The binder covers one edge of a leucine-rich repeat domain-containing protein from Microcoleaceae. Here an exposed strand offers backbone hydrogen bonds, with leucines and isoleucines to one side and a lysine and several arginines to the other.

Target sequence: MSSLEPEITKTFTCFADWCLHKDSLSKEAKHTIDLLLEIAGTSDCEEADRILSNRTELDLSSNQITDISGLSPLANLTYLYLEDNQITDISGLSTLTNLTYFNLRYNQITDISGLSPFTNLTYLNLNYNQITDISGLSTLTNLTYLNLRDNQITDIGGLSTLTNLIKLILGNR

The starting design is a minibinder of 75 residues: EVIRSTTTLKDLDLETIIDEDGRTEVEVPPLGAAASTLTVTETPVEDDDGEPAIELTYNYIDLDGNAQTLTIEVN

Structure prediction before any mutation:
């Protein structure tokens, strides 16, 4: 029994923390960290943290991602592409409030209440998910582009606050 | 089997109708807030997957007197 257990309840505050502890993470969380290290082009956690933290754009599309919690320290992102993954839970991204462009097409998302903090979004793509309730979109009043096609949406009342919309994509195949 | 939903968006009263085949139609009733200035154009388009879709372009003057365009793409 470790005498350090109470003091080991660590909060990861930067990417370097995630990277240094990646072998203690779930396989799914480690997969995302390894992809981020590949993008940074280094295995040095401190160097990767510096490189990744300065990025404003990140494309992780088509990488079989399920766990995105390791993205939480990358708060300077304004463009994030996560298309064609296996994401179900987006709650780990609530810190990324600078996003203006977010692509979540082709995932397995059902609950989008976690999107409510992203009030700077102008582009949101949720095509090909499993969404039924869109009330969580009501705070996203800067949206100009919204794709909701191929979900399970039947009630469009949640759209009424989106007065800046220019393009809306709906329908089910 | 037919599902209807309504909302007001950008001063337009929108209705969506999902038919028995899952196809979605969008209508703006003639008594909507900006109806007297509204024009609607239907354009066949291809979606991001190359499948056929319909683009509905609504042009109108909103309640504040500003020209507005809203485009709704449906399958």
């Amino acid at each position: 029994m470790s005498s350090l257990e109470p003091e080991i309840t660590k909060t990861f505050t930067c990417f370097a923390d995630w990277c240094l502890h990646k072998d203690s993470l779930s396989k799914e969380a480690k997969h995302t960290i390894d992809l981020l290290l590949e993008i940074a082009g280094t295995s040095d956690c401190e160097e990767a943290d510096r490189i990744l933290s300065n990025r404003t754009e990140l494309d992780l599309s088509s990488n079989q991602i399920t766990d995105i919690s390791g993205l939480s320290p990358l708060a300077n992102l304004t463009y994030l592409y996560l298309e064609d993954n296996q994401i179900t839970d987006i709650s780990g991204l609530s810190t990324l409030t600078n996003l203006t462009y977010f692509n979540l097409r082709y995932n397995q998302i059902t609950d989008i209440s976690g999107l409510s903090p992203f009030t700077n979004l102008t582009y949101l793509n949720l095509n090909y998910n499993q969404i039924t309730d869109i009330s969580g979109l009501s705070t996203l009043t800067n949206l100009t582009y919204l794709n909701l096609r191929d979900n399970q949406i039947t009630d469009i009342g949640g759209l009424s606050t989106l007065t800046n919309l220019i393009k809306l994509i709906l329908g089910n195949r | 089997e037919v599902i209807r939903s309504t909302t007001t968006l950008k001063d337009l009263d929108l209705e969506t109708i999902i038919d028995e085949d899952g196809r979605t139609e969008v209508e703006v009733p003639p008594l909507g807030a900006a109806a007297s200035t509204l024009t609607v154009t239907e354009t066949p388009v291809e979606d991001d997957d190359g499948e056929p879709a319909i683009e509905l372009t609504y042009n109108y003057i909103d309640l504040d007197g500003n020209a507005q365009t809203l485009t709704i793409e449906v399958n």

Every structure and binding outcome described here is a computational prediction, not a measurement. Edits are always to the binder, and each mutant is built on and compared with the reference, the best design so far. At the outset, the binder's sixth strand pairs with the target from Ile166 to Leu170, while its first strand follows the target from Thr154 to Leu162.

The first mutant combines Thr8 to Glu with Glu73 to Arg. Thr8 only grazes target Ser160, whereas Glu73 forms salt bridges with target Arg149 and Lys167, rests against Ile169 and pairs with the backbone of Leu168 and Leu170. The edits are predicted to make a far looser binder than the reference, and no reliable pose emerges. Putting a positive charge among basic residues is the likely cause, though the two edits are not separated.

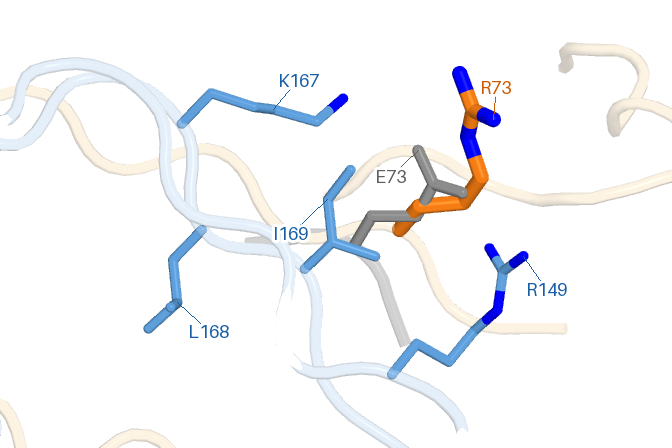
Glu73 to Arg, overlaid on the reference pose, with the old side chain gray, the new one orange, and target Arg149, Lys167, Leu168 and Ile169 blue. The close-ups each come from a single predicted structure, whose polar contacts are dashed; a bond that most other predictions lack is treated as absent in the text.

Next come Leu14 to Gln and Thr71 to Asn. Leu14 brushes target Ile156, while Thr71 lies against target Lys167 and pairs with the backbone of Ile166 and Leu168. The predicted change in binding is a large decrease, and the binder cannot be placed with confidence. Asparagine suits a strand less well than the β-branched threonine, which may unsettle the pairing, but the lost leucine could matter too.

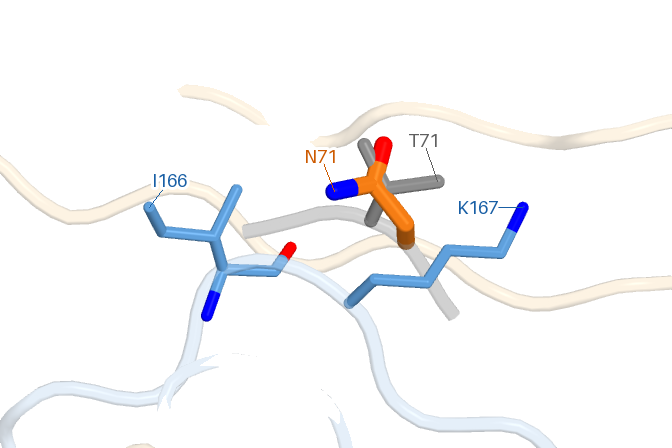
Thr71 to Asn, overlaid on the reference pose beside target Ile166 and Lys167.

Glu55 to Gly is tried with Leu70 to Thr. Glu55, on the fifth strand, forms a salt bridge with target Lys167, and Leu70 sits against target Leu165. This mutant is predicted to associate much less readily than the reference and has no dependable pose. Losing the charge pair, shrinking a hydrophobic contact and putting a flexible glycine into a strand could each contribute.

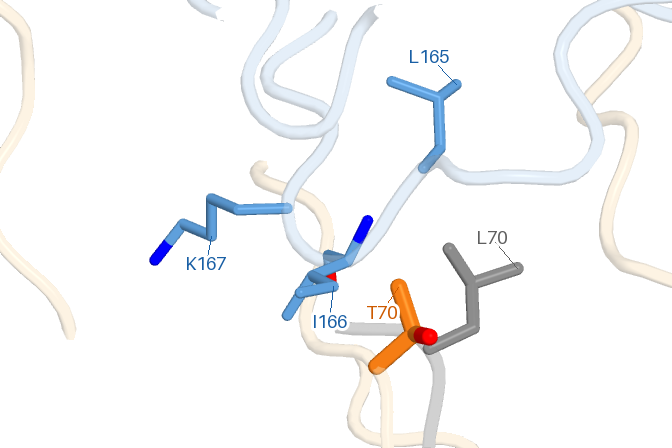
Leu70 to Thr, overlaid on the reference pose near target Leu165, Ile166 and Lys167.

Another mutant carries Lys10 to Arg and Leu14 to Ile. Lys10, in a loop, touches target Thr163 and hydrogen-bonds to the backbone of Leu165, while Leu14 just reaches target Ile156. Following these edits, the target is expected to be bound about as well as by the reference, which stays unchanged. Both new residues keep the old contacts, as their similar chemistry would suggest. Binder Leu70 also picks up target Ile166, and binder Asn75 target Arg173, without evident benefit.

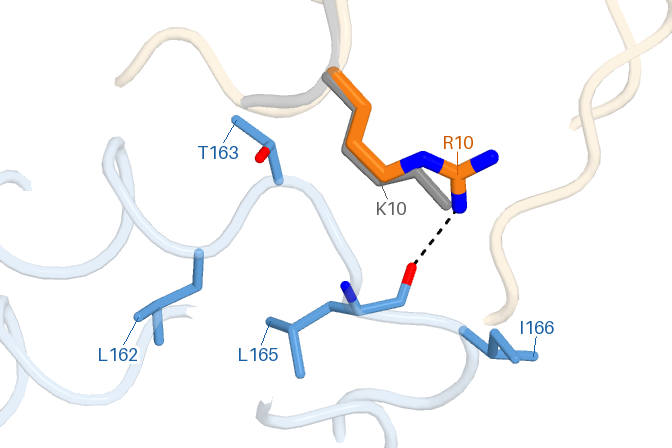
Lys10 to Arg, with target Leu162, Thr163, Leu165 and Ile166.

Asp47 to Asn comes together with Thr71 to Ile. Asp47, on the fourth strand, forms salt bridges with target Arg149 and Arg173, and Thr71 sits in the paired strand against target Lys167. The edits are predicted to make a tighter binder, and this mutant becomes the reference. Asn47 still leans on target Arg149 but loses the salt bridges, while Ile71 keeps the threonine's contacts. Isoleucine favors strands and may better cover the aliphatic part of the lysine, although neither edit can be credited alone.

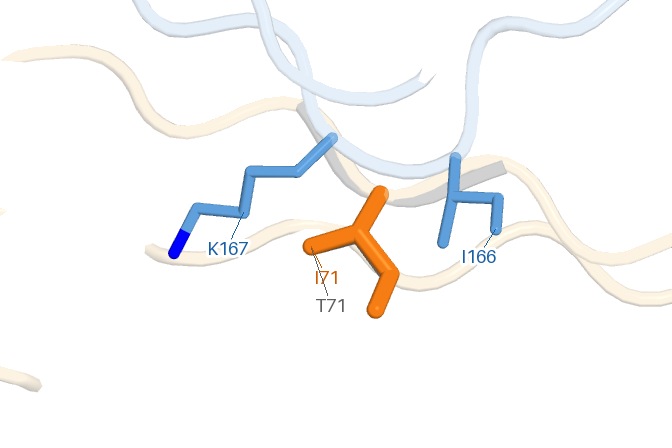
Thr71 to Ile, with target Ile166 and Lys167.

Ser5 to Val changes a first-strand residue that, in this reference, lies against target Asp155 and hydrogen-bonds to the backbone of Thr154 and Ile156. The computed effect on binding is a large decrease. Val5 still touches Asp155, but those hydrogen bonds are gone. Binder Thr7 gains a hydrogen bond to target Gly157, and binder Ile72 loses target Leu168. The serine hydroxyl probably anchors this strand in a way valine cannot.

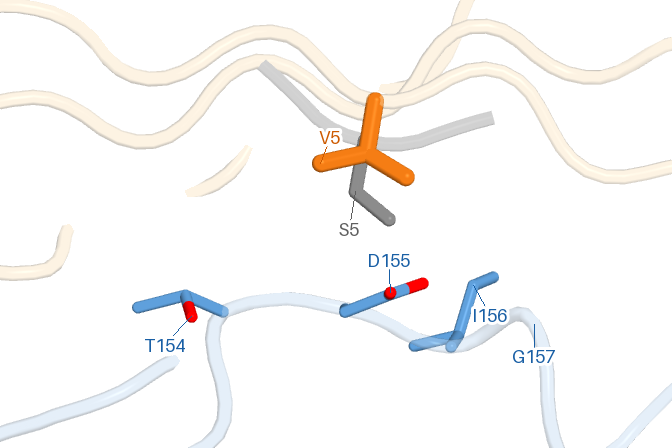
Ser5 to Val, with target Thr154, Asp155, Ile156 and Gly157.

On the same strand, Ile3 to Pro is paired with Thr8 to Asp. Ile3 rests on target Thr154, and Thr8 skims target Ser160. The mutant is modelled as associating far less readily than the reference, with no trustworthy pose. Proline lacks a backbone amide hydrogen and fits strands poorly, so it may distort this one.

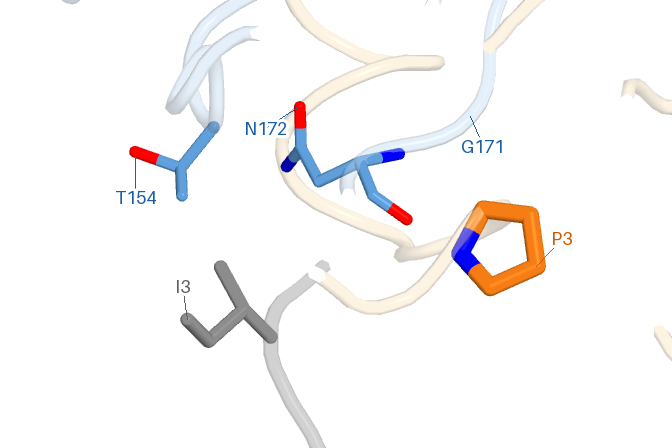
Ile3 to Pro, overlaid on the reference pose near target Thr154, Gly171 and Asn172.

Glu73 to Gln is a single edit to a residue whose salt bridge in this reference is with target Lys167. After it, the target is predicted to be bound far worse than by the reference. Gln73 keeps the backbone pairing and the contact with target Ile169, losing only the salt bridge. Since the side chains are nearly the same size, the negative charge appears to be what counts.

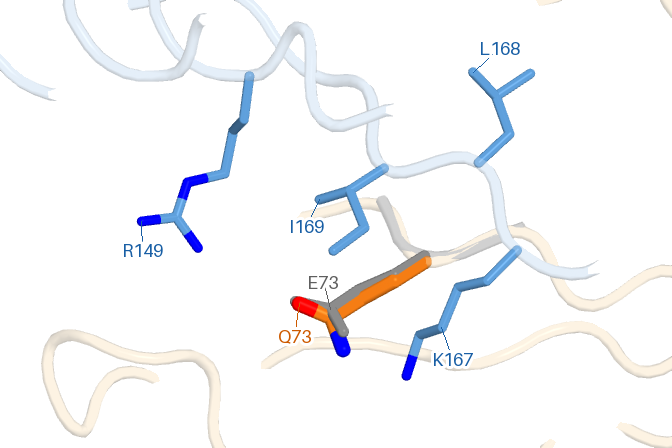
Glu73 to Gln, with target Arg149, Lys167, Leu168 and Ile169.

Thr8 to Asp now appears alone, at the position that skims target Ser160. The predicted binder is neither appreciably tighter nor looser, and the edit is not kept. Asp8 remains at the fringe of Ser160, and binder Ile72 loses its contact with target Leu168 at no apparent cost. This points to proline as the main problem in the earlier pair.

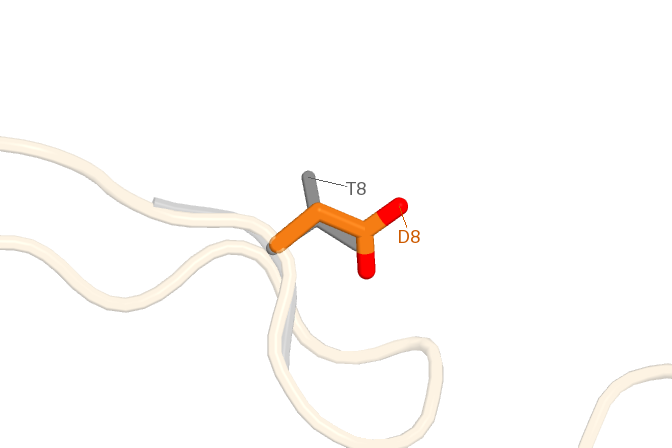
Thr8 to Asp, with no target residue close enough to be drawn.

Glu55 to Met and Ile72 to Met alter a salt-bridge partner of target Lys167 and a hydrophobic neighbor of target Leu168. Predicted binding shows a large decrease, and no pose is convincing. Methionine cannot supply the charge at 55 and may brace the strand less well than isoleucine at 72. Either could be responsible.

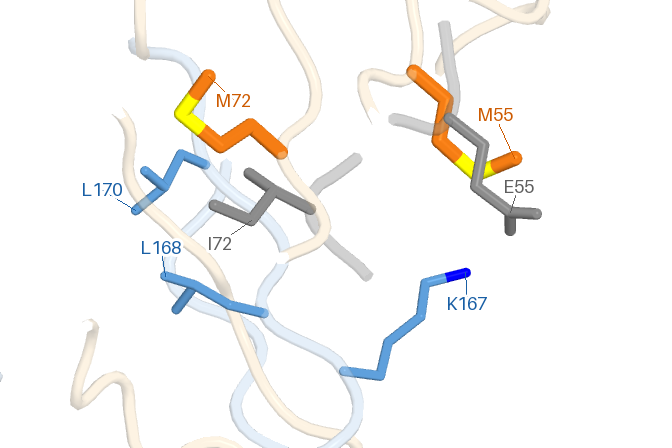
Ile72 to Met and Glu55 to Met, overlaid on the reference pose with target Lys167, Leu168 and Leu170.

The next mutant joins Leu9 to Asn with Asn47 to Ala. Leu9 nestles against target Leu162, and Asn47 against target Arg149. It is expected to associate much less readily than the reference, and its placement is uncertain. A polar amide is probably a poor partner for the target leucine, though trimming residue 47 may add to the loss.

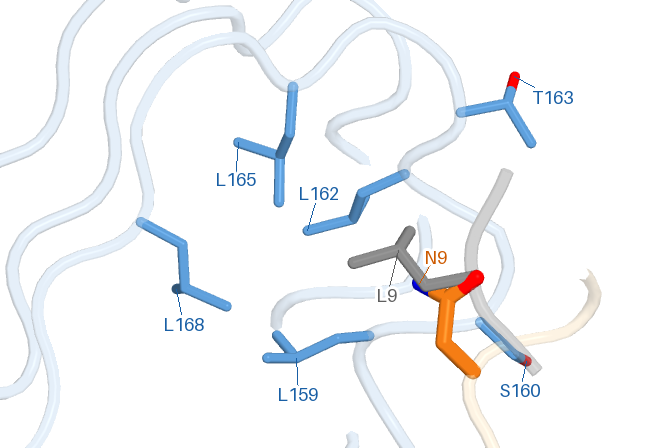
Leu9 to Asn, with target residues including Leu159, Leu162, Leu165 and Leu168.

Glu73 to Ile is combined with Asn75 to Trp. Glu73 pairs its charge with target Lys167, while the terminal Asn75 lightly touches target Leu170 and Gly171. With these edits, the target is predicted to be bound far worse than by the reference. Ile73 keeps the backbone pairing and contacts target Lys167 and Ile169, and Trp75 lies against target Arg149. Binder Asp49 loses both its salt bridge to that arginine and its like-charge approach to target Asp150. Added packing apparently cannot replace the lost charge pairs.

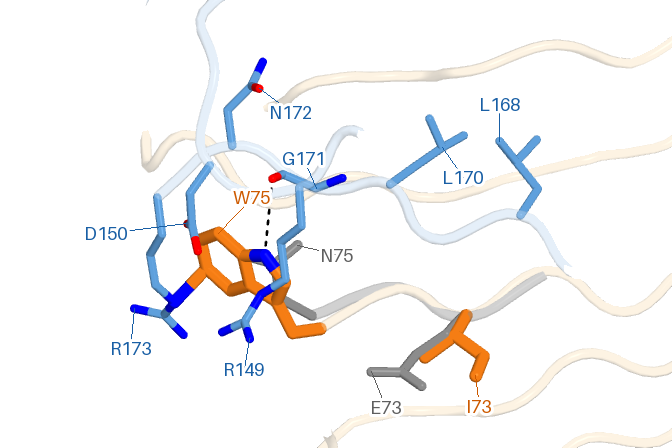
Glu73 to Ile and Asn75 to Trp, with target residues including Arg149, Asp150, Leu168 and Leu170.

Ala34 to Val falls in a binder loop with no persistent target contact. It is predicted to make a tighter binder than the reference and is carried forward. Val34 makes no lasting contact either, so the interface does not explain the gain.

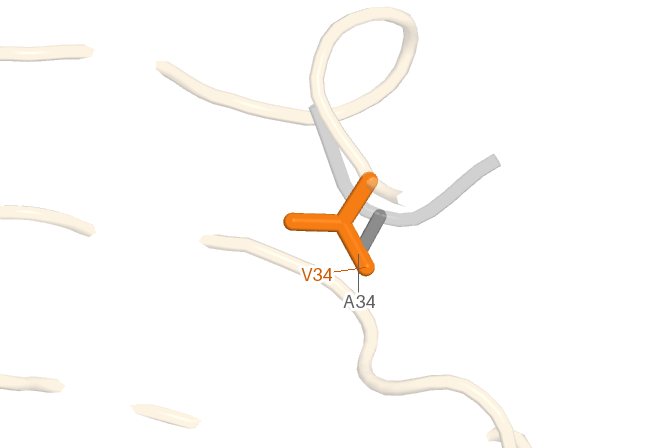
Ala34 to Val, with no target residue near enough to show.

Ile71 to Val and Glu73 to Asp each shorten a sixth-strand side chain that meets target Lys167, the first through packing and the second through a salt bridge. The computed change in binding is a large decrease, leaving no reliable pose. Aspartate keeps the charge but may lack the reach, and it is a poorer strand former. A contribution from the valine cannot be excluded.

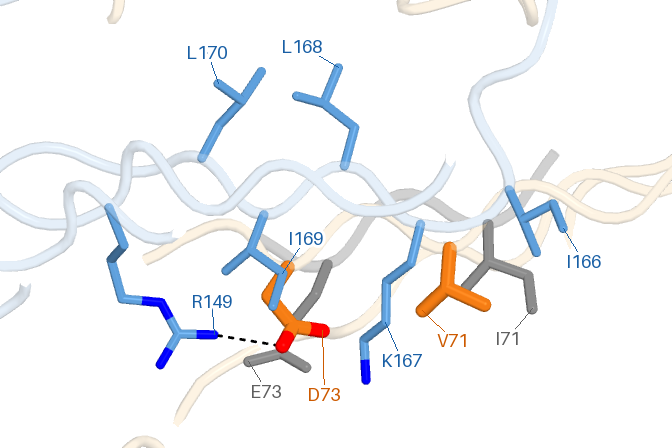
Glu73 to Asp and Ile71 to Val, with target Arg149 and Ile166 through Leu170.

Arg23 to Lys and Glu42 to Arg lie on the third and fourth strands, where neither original residue steadily touches the target. This mutant is predicted to associate more readily than the reference and takes its place. The new side chains also lack steady target contacts, so any explanation, such as an effect on the binder's own sheet, is conjecture.

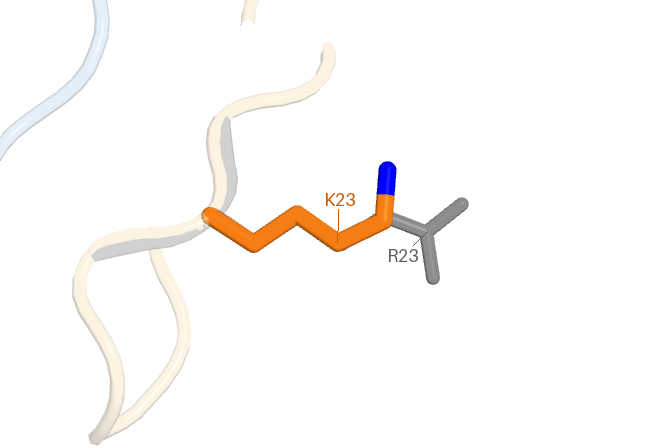
Arg23 to Lys, with no target residue within drawing range.

Glu55 to Gln is tried with Thr69 to Phe. Glu55 forms its salt bridge with target Lys167, and Thr69 grazes target Leu165 and Ile166. Following the edits, the target is expected to be bound worse than by the reference. Phe69 settles against Ile166, but Gln55 hardly reaches Lys167. The lost salt bridge plausibly outweighs the new hydrophobic contact.

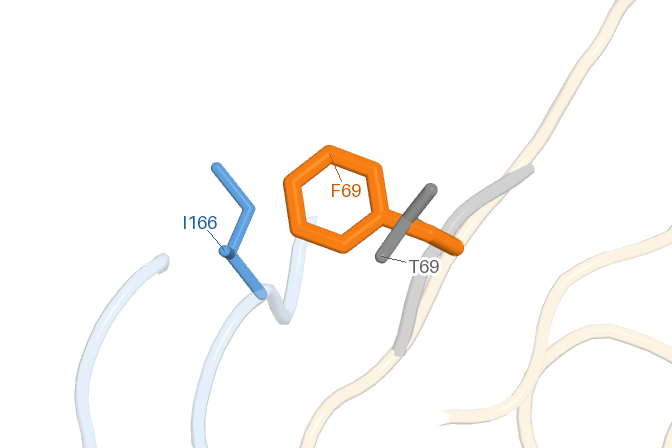
Thr69 to Phe, with target Ile166.

Leu56 to Arg changes a fifth-strand residue with no regular target contact. The prediction is a looser binder than the reference, so the edit is dropped. Arg56 does not engage the target, yet contacts shift elsewhere. Binder Thr24 gains target Gly171 and Asn172, and binder Glu55 packs against target Lys167, while binder Gly22, Ile72 and Asn75 lose contacts with target Asn172, Leu168 and Gly171, respectively. Replacing a leucine with a charged residue may disturb the binder's own packing.

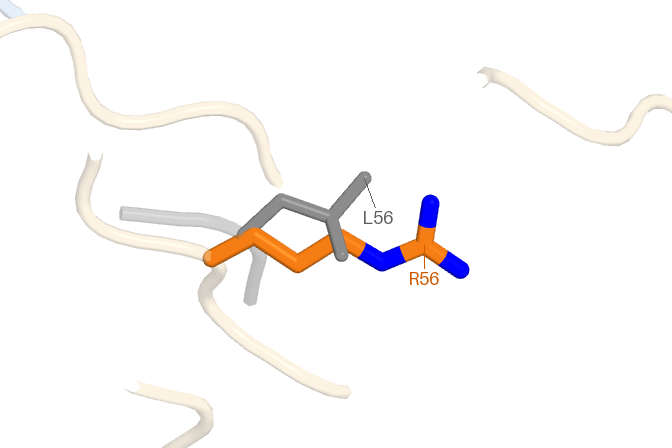
Leu56 to Arg, with no target residue close enough to appear.

The best design overall carries Arg23 to Lys, Ala34 to Val, Glu42 to Arg, Asp47 to Asn and Thr71 to Ile. It is predicted to bind far better than the starting design, and its interface is modelled with confidence.

Final sequence: EVIRSTTTLKDLDLETIIDEDGKTEVEVPPLGAVASTLTVTRTPVENDDGEPAIELTYNYIDLDGNAQTLIIEVN

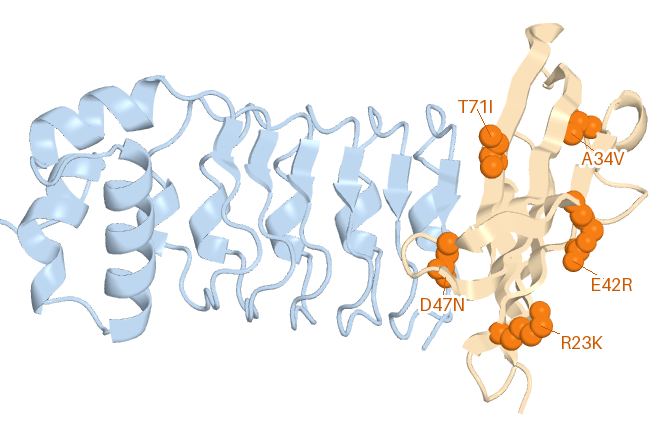
The final complex, with the target pale blue, the binder pale orange and the side chains that differ from the start as orange spheres.

For this target, the predictions favor a binder strand that pairs, through positions 71 and 73, with the backbone of target Ile166, Leu168 and Leu170. Around target Lys167 they favor glutamate at binder position 73, probably another at 55, and a β-branched residue at 71, which is isoleucine in the best design. Binder Leu9, Leu70 and Ile72 provide hydrophobic partners for the target's leucines, while binder Asn47 and Asp49 meet its arginines. Along target Thr154 to Ile156, the preference is for a small hydrogen-bonding serine at binder position 5, with Ile3 packing nearby.

Binder positions 8, 10 and 14 tolerate some change, and edits away from the interface can move predicted binding either way. The predictions argue most directly against removing the charge at 73, replacing the serine at 5 with valine, or putting arginine at 56. With less certainty, because those edits came in pairs, they also disfavor shortening Glu73, neutralizing Glu55, making the hydrophobic contacts polar, and placing proline or glycine in the contacting strands.